Binding a helical surface of a Tahibacter monooxygenase family protein

A surface that mixes hydrocarbon with charge poses a double problem. A binder must cover the nonpolar side chains closely enough to displace water, yet leave the neighboring charges either solvated or paired. The site considered here is such a surface, formed by helices of an antibiotic biosynthesis monooxygenase family protein from Tahibacter. The sequence shown may be one domain of that protein.

Target: MSADGEIHITIWEFQVPEEHREAFEKHYGPNGTWAALFRRGEGHLGTSLLRNTDAPGRYFTIDRWQSESHYAAFRQAYATQYQAIDQICEELTAGEHHIGTFIDIQ

The starting design is an 85-residue minibinder: DFFHGESSEETREFLKMMDQAIKVILDMDDLLQAAKSDSSSSSSSSSSSSSSSSDSDIERRLQQYQQLLQAFMLRKAARRAAEEA

Here is the predicted structure of the unmutated complex.
């Protein structure tokens, strides 16, 4: 049993114009582009996409990783693909905000 | 105001271009992994210059990816310049 609860969570917030929401949900959802990329990295545990019920167009993504080291190794190994996809996908959004990286306290 | 909602046709075409660029990026990673396996195991099919043509196919696909990304980045820059004007 892990003594330290090292599952790491990354959270991003997005503002998405109405005309881009269908495409955004396709690419950022749990079976979308980012999930497919992350799944190539060891230790990715899944992607959740949250749509704010009170503010249409406001979304959060939540990605879970077995540890900070797994996340770091993925970023190093797939930096080029990540950057290329990010530059393309950011055109779907009017705003992107990195909320942070967290430890899942069980 | 007019800045809400670009032409829906322009938006649709831009989204199609996005989908193609993203698919190409993800498929390139798969192609490179398959080519490494194929290159190491396909020495028998390289009895002439077959192995070099396999490398040429990979280089051609990489060039296509770069061209597609460049086209997308130009379209992106044009959109942003229009917003600033």
């Amino acid at each position: 049993m892990s003594a330290d609860g090292e599952i790491h969570i990354t959270i991003w917030e997005f503002q998405v114009p109405e005309e881009h929401r269908e495409a955004f949900e396709k690419h950022y959802g749990p079976n979308g582009t980012w999930a497919a990329l992350f799944r190539r990295g060891e230790g990715h545990l899944g992607t959740s996409l949250l749509r704010n019920t009170d503010a249409p167009g406001r979304y959060f993504t939540i990605d879970r990783w077995q540890s900070e080291s797994h996340y770091a190794a993925f970023r190093q190994a797939y930096a080029t693909q990540y950057q290329a996809i990010d530059q393309i996908c950011e055109e779907l959004t009017a705003g992107e905000h990195h909320i942070g990286t967290f430890i899942d306290i069980q | 105001d007019f800045f809400h909602g670009e032409s829906s046709e322009e938006t649709r075409e831009f989204l199609k271009m996005m989908d193609q660029a993203i698919k190409v990026i993800l498929d390139m990673d798969d192609l490179l992994q398959a080519a490494k396996s194929d290159s190491s195991s396909s020495s028998s099919s390289s009895s002439s210059s077959s192995s070099s043509s396999s490398d040429s196919d990979i280089e051609r696909r990489l060039q296509q990816y770069q061209q597609l990304l460049q086209a997308f980045m130009l379209r992106k820059a044009a959109r942003r310049a229009a917003e600033e004007a």

Every structure and outcome below reflects how a prediction model sees the interface, and none is a laboratory measurement.

The binder's first helix lays M18, I22, I25 and L26 across a patch that includes the target's L37, I85, I88 and L92, while its D19 pairs with target K26 and its D29 and D30 with target R40. The second helix brings F72 to target I88 and presents K76 and R80 to an acidic edge formed by target E90 and E91. Each variant is made from the running best, initially this design, and compared with it.

The first variant combines L26I and L69F, and predicted affinity decreases. In the first helix, L26 rests against target L37, R40 and I85 and makes a backbone hydrogen bond with R40, whereas isoleucine only grazes R40 and I85. In the second helix, F69 settles against target A84 and I88, where leucine only brushed I88. Branching next to the backbone may limit the reach of I26, although this pair of changes cannot assign the loss.

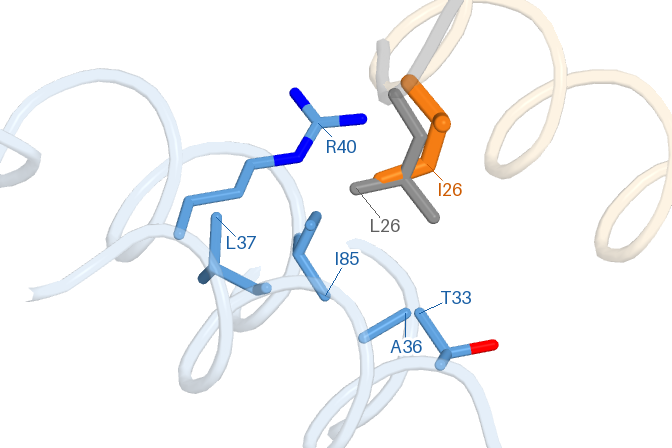
L26I beside target T33, A36, L37, R40 and I85, with the old side chain in gray, the new one in orange and target residues in blue. Each close-up shows one of several predicted models, with close polar atoms joined by dashes; some don't hold up in repeat predictions, and the text doesn't count them.

Pairing F72V with M73L in the second helix is expected to reduce affinity. The ring of F72 spans target I88 and E91, while the smaller valine reaches only I88. L73 also gives up the light contact that methionine had with target Q87. Both changes withdraw surface from the interface, and either could contribute.

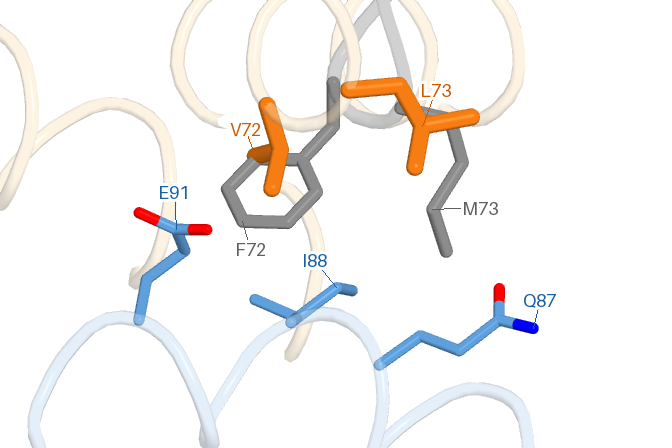
F72V and M73L with target Q87, I88 and E91.

K76R is predicted to be deleterious. The binder's lysine forms salt bridges with target E90 and E91, lies along E91 and donates a hydrogen bond to the backbone of Q87. Arginine retains only the bridge to E91. The charge is the same, but a broad, flat guanidinium group apparently fits these partners less well than a compact ammonium group.

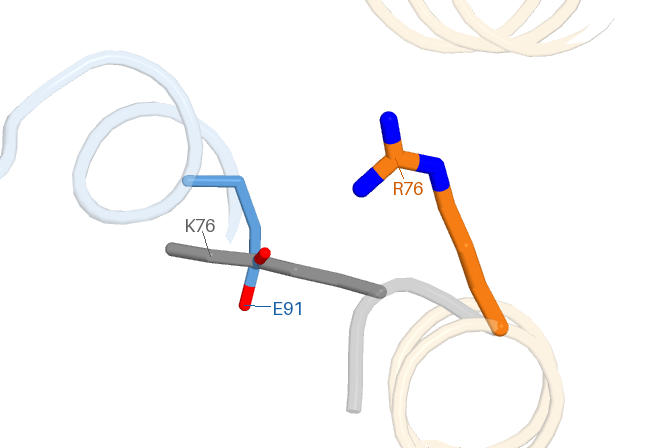
K76R with target E91, the old binder laid onto the new pose.

With L26R, the binder is far less likely to bind, by the model. No reliable arrangement of the complex emerges, so the new contacts cannot be read. The leucine lay among target L37, I85 and R40, and an arginine there would presumably bring positive charge onto nonpolar surface and next to another positive charge.

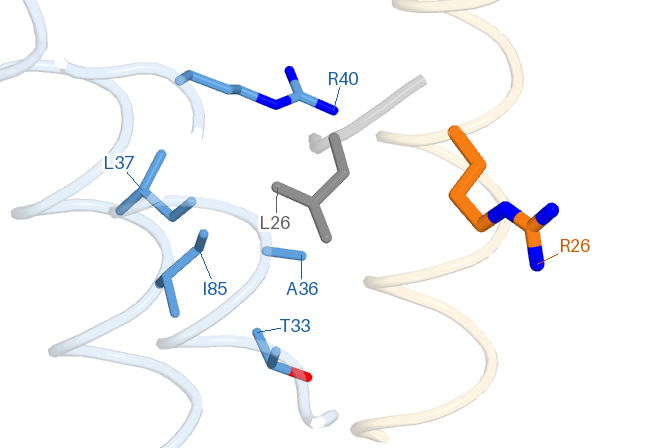
L26R laid onto the earlier design's pose, with target T33, A36, L37, R40 and I85.

For D19Q, in the first helix, the predicted effect is negative. Aspartate makes a salt bridge with target K26 and a hydrogen bond with H27, but glutamine merely skims K26. Binder L26 also loses contact with target I85. A neutral amide cannot form an ion pair, which probably accounts for much of the loss.

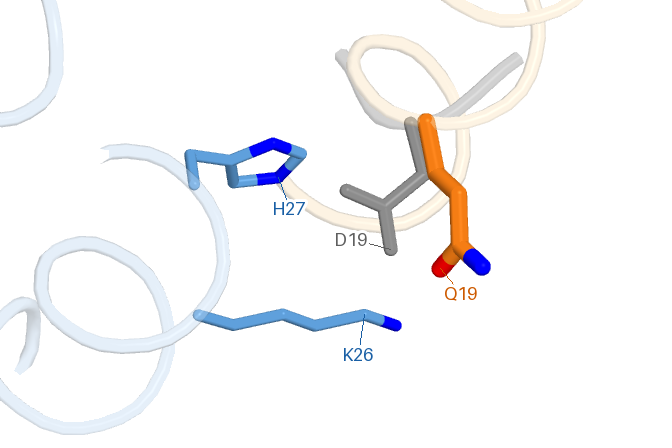
D19Q with target K26 and H27.

L15I together with L69M is predicted to be neutral. Isoleucine meets target A23 just as leucine did, and M69 sits more firmly against target I88, while binder L26 slips away from target I85. These peripheral positions seem to tolerate an exchange of similar nonpolar groups.

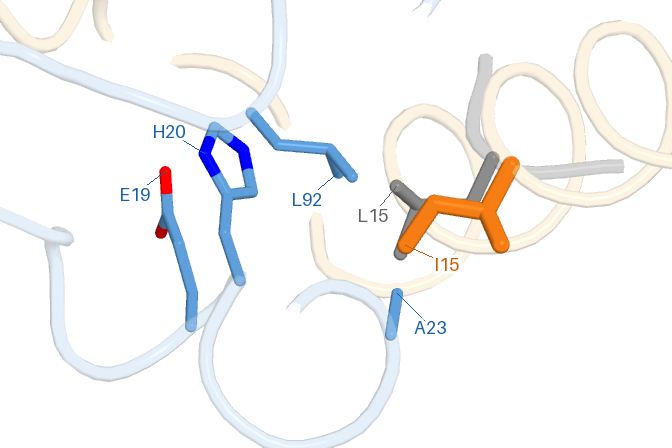
L15I with target E19, H20, A23 and L92.

Predicted affinity decreases with F72H. The model cannot place this variant with confidence, so any explanation rests on the earlier contacts of phenylalanine with target I88 and E91. Histidine keeps a flat ring but is smaller and more polar. Together with the valine variant, this suggests that the position needs both bulk and hydrophobicity.

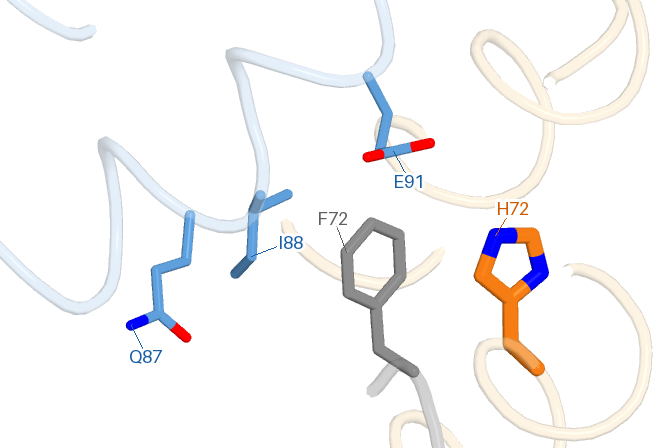
F72H laid onto the earlier design's pose, with target Q87, I88 and E91.

L69F on its own leaves predicted affinity essentially unchanged. The ring lies against target A84, Q87 and I88, where leucine scarcely reached I88, so added contact is not necessarily added affinity. Because this change is neutral alone, L26I is the likely source of the loss in the first variant.

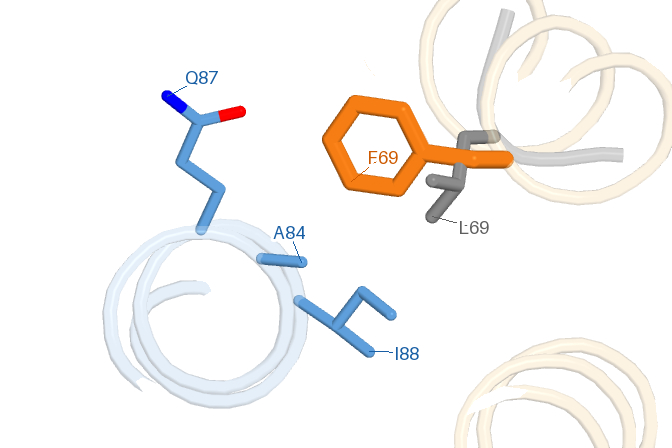
L69F with target A84, Q87 and I88.

I22Y is expected to reduce affinity sharply. Isoleucine occupies the middle of the first helix's binding face, between target H27, T33 and I88, and with tyrosine the model finds no convincing complex. A long, rigid ring with a polar tip is probably more than this space can hold without pushing the partners apart.

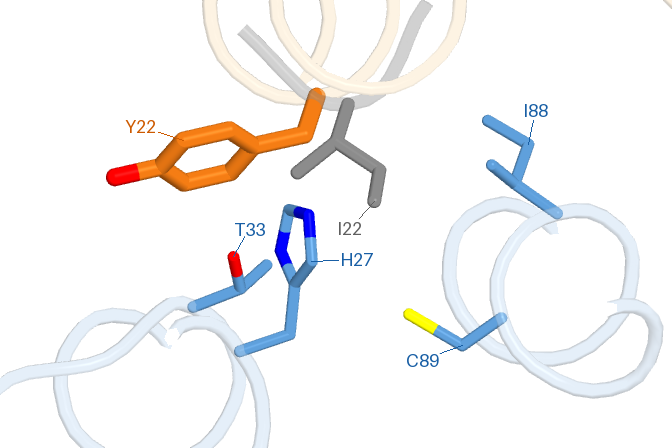
I22Y with target H27, T33, I88 and C89.

The I25M variant is less likely to bind, by the model. Isoleucine covers target Q81, A84 and I85, whereas methionine keeps only I85, and the neighboring binder L26 loses its own hold on I85. This spot may suit a compact, branched group better than a long, flexible one.

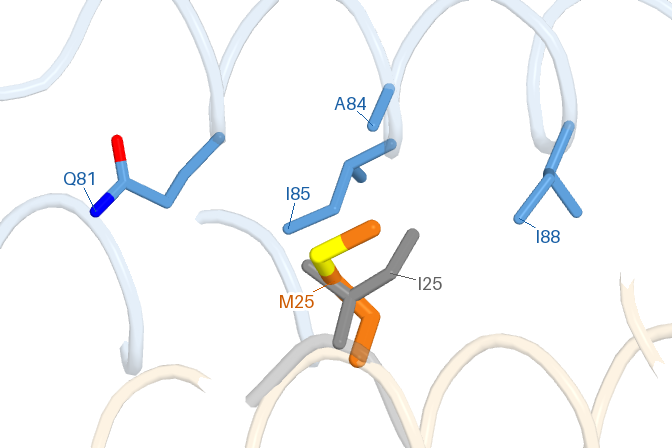
I25M with target Q81, A84, I85 and I88.

R79N, in the second helix, has a negative predicted effect. The arginine makes only glancing contact with target H20 and E91, asparagine makes no lasting contact, and binder L26 again parts from target I85. These small differences do not readily explain the result. Removing a positive charge near the acidic edge, or inserting a poor helix former, may matter.

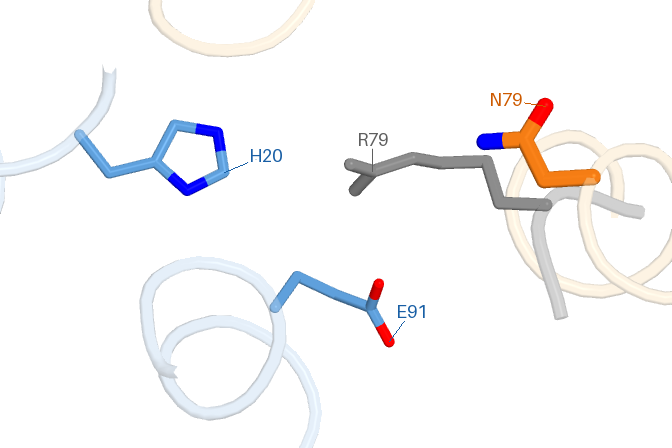
R79N with target H20 and E91.

When F14Y and I25V are made together in the first helix, predicted affinity increases, and this variant becomes the running best. Y14 touches target E91 more lightly than phenylalanine did. V25 stays against target A84 and I85 but lets go of Q81. Elsewhere, binder A21 comes to rest on target I88, and binder K76 loses its salt bridge with E91. A shorter branched side chain at position 25 may let the helix sit closer, but neither change is tested alone, so the gain belongs to the pair.

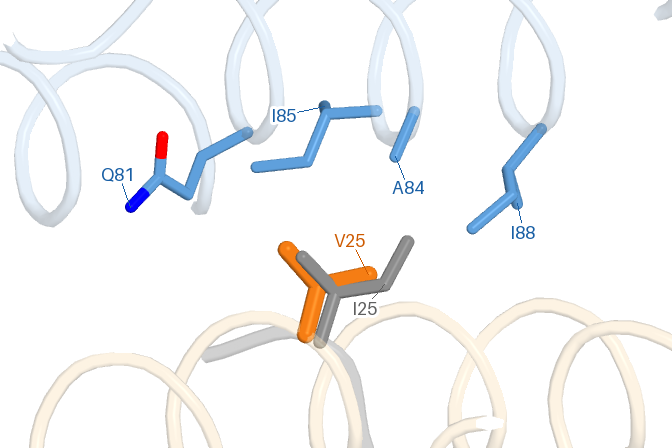
I25V with target Q81, A84, I85 and I88.

Adding L26F is expected to enhance affinity, and the change is carried forward. In the running best, leucine contacts target L37 and R40, with a backbone hydrogen bond to R40. Phenylalanine lacks that bond but spreads across T33, A36, L37 and R40. Binder I22 gains contact with target I85, while binder K76 lies less closely against E90. The isoleucine, arginine and phenylalanine results all fit a broad nonpolar shelf that rewards coverage and disfavors positive charge.

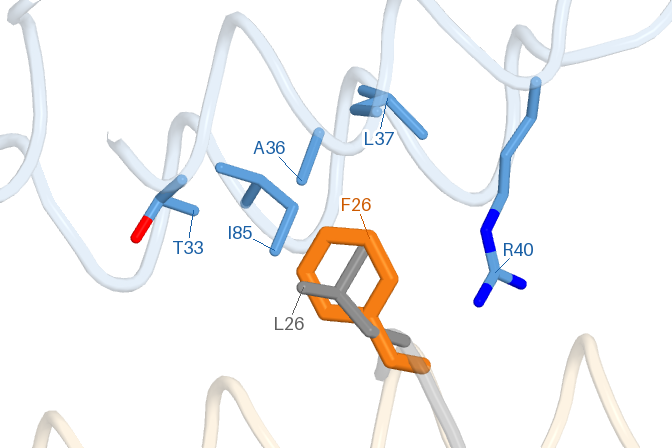
L26F with target T33, A36, L37, R40 and I85.

H4R, in the loop at the binder's amino terminus, is predicted to be neutral and is not kept. Neither side chain stays in contact with the target, so the added charge has no evident partner.

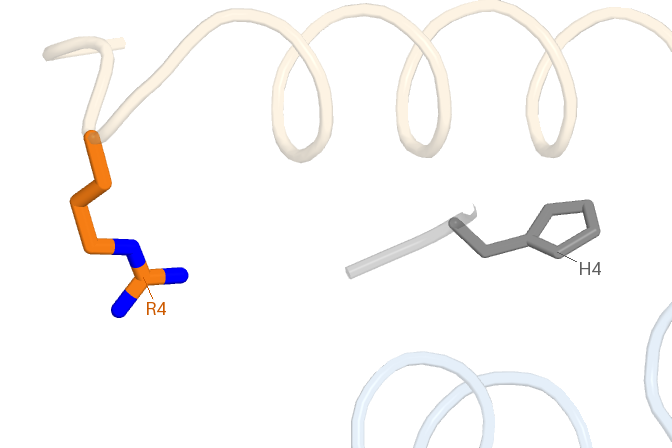
H4R with the old binder laid onto the new pose and no target residue close enough to be drawn.

F2W likewise makes no appreciable difference to predicted affinity. Both rings belong to the same loop and neither settles on the target, which leaves the extra aromatic surface unused.

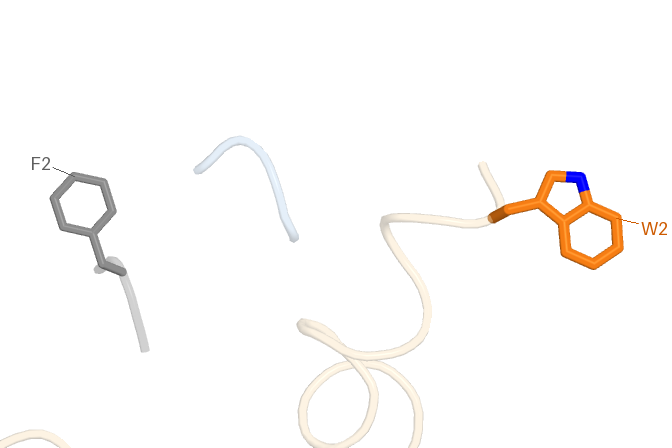
F2W, with no target residue near enough to be drawn.

For L32E, the predicted effect is strongly negative. Position 32 lies in the first helix and does not engage the target as either residue. Elsewhere, contact with target I85 passes from binder I22 to F26, and binder E83 moves away from target E91, but these shifts hardly explain so large a loss. One possibility is that leucine supports the packing between the binder's own helices, which a carboxylate would disturb.

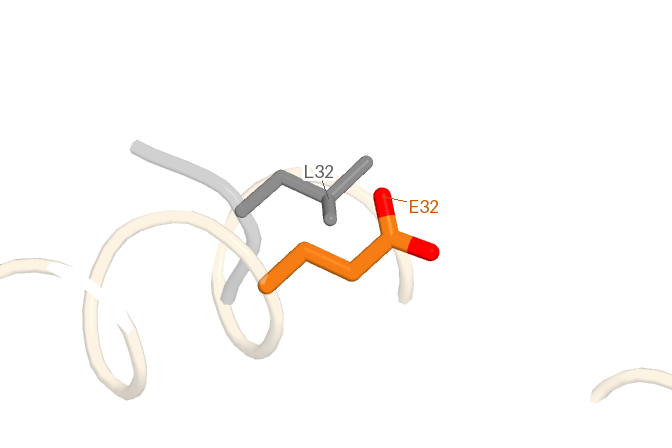
L32E, which has no target residue close enough to be drawn.

E83Y is predicted to be beneficial and joins the running best. The glutamate, near the end of the second helix, sat close to the like charge of target E91, while tyrosine has no persistent contact with the target. Binder M18 gains contact with target H27, and binder K76 again lies against E90. The benefit probably comes from relieving repulsion, since the ring finds no partner.

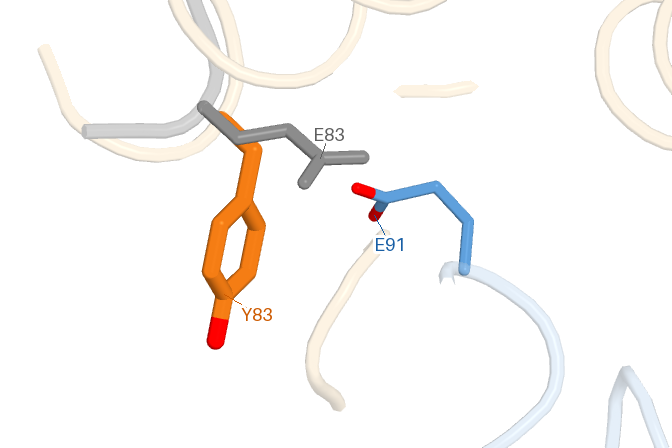
E83Y with target E91.

The combination of M18F and R80E makes the design less likely to bind, by the model. F18 keeps the contacts of methionine with target H27, I88 and L92 and adds C89 and E91, and binder Y14 gains a hydrogen bond to E91. However, binder L15 leaves target A23, I22 leaves H27, and K76 loosens against E90. Meanwhile, E80 replaces a salt bridge to target E91 with like charges at close range. Repulsion would agree with the E83Y result, but crowding by the new ring could also contribute.

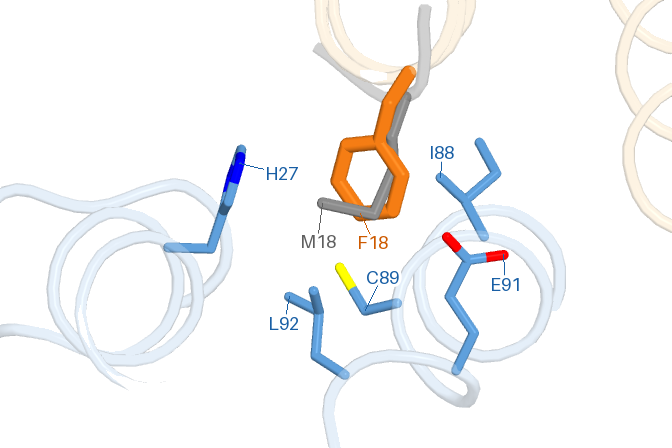
M18F with target H27, I88, C89, E91 and L92.

S56A and A78D together have no clear effect on predicted affinity, and the running best stands. Both positions lie in the second helix and remain clear of the target before and after. The new aspartate is not seen near target E91, which may be why this acid is tolerated.

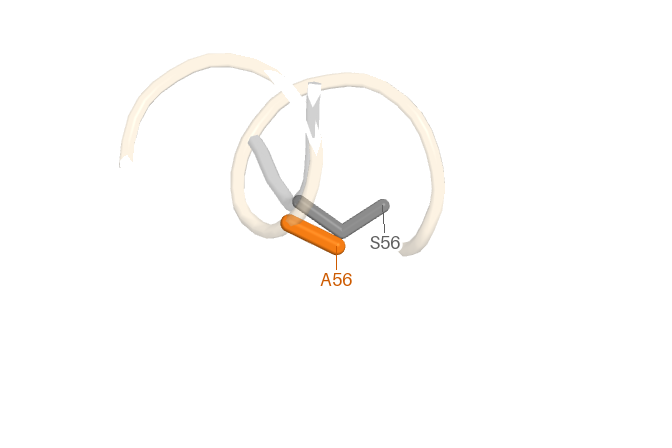
S56A, with no target residue in range to be drawn.

The best design overall carries F14Y, I25V, L26F and E83Y. It is far more likely to bind than the starting design, by the model, and its interface is predicted with confidence.

Final sequence: DFFHGESSEETREYLKMMDQAIKVVFDMDDLLQAAKSDSSSSSSSSSSSSSSSSDSDIERRLQQYQQLLQAFMLRKAARRAAYEA

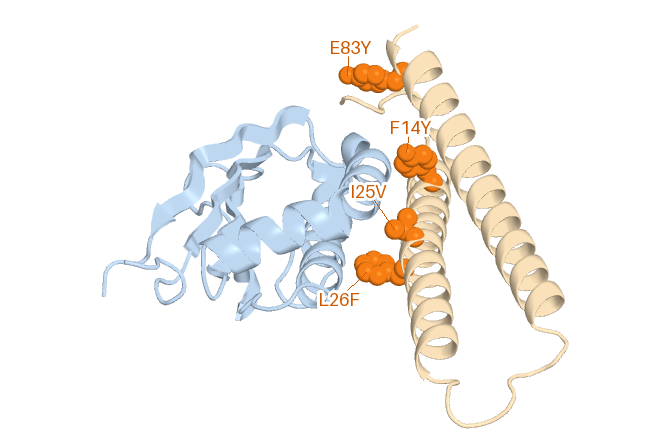
The whole final complex, with the target in pale blue, the binder in pale orange and the side chains that differ from the start as orange spheres.

Against this target, the predictions favor a closely fitted nonpolar stripe on the binder's first helix. Position 26 does best with phenylalanine covering target T33, A36, L37 and R40, and poorly with arginine or, apparently, isoleucine. Position 22 favors isoleucine over tyrosine among target H27, T33, I85 and I88. Position 25 suits a small branched residue over target A84 and I85, with valine favored in the company of Y14 and methionine disfavored. M18, A21 and the second helix's F72 complete the cover over target I88, and a smaller or more polar residue at 72 is best avoided.

Around this stripe, the predictions favor complementary charge. Binder D19 pairs with target K26, and D29 and D30, which were not varied, pair with R40. Facing target E90 and E91, the favored arrangement is lysine at 76, arginine at 79 and 80, and no acid at 83. Glutamate is also disfavored in place of the binder's L32, even though it lies outside the interface, while the changes tried in the terminal loop and at position 69 bring no predicted gain.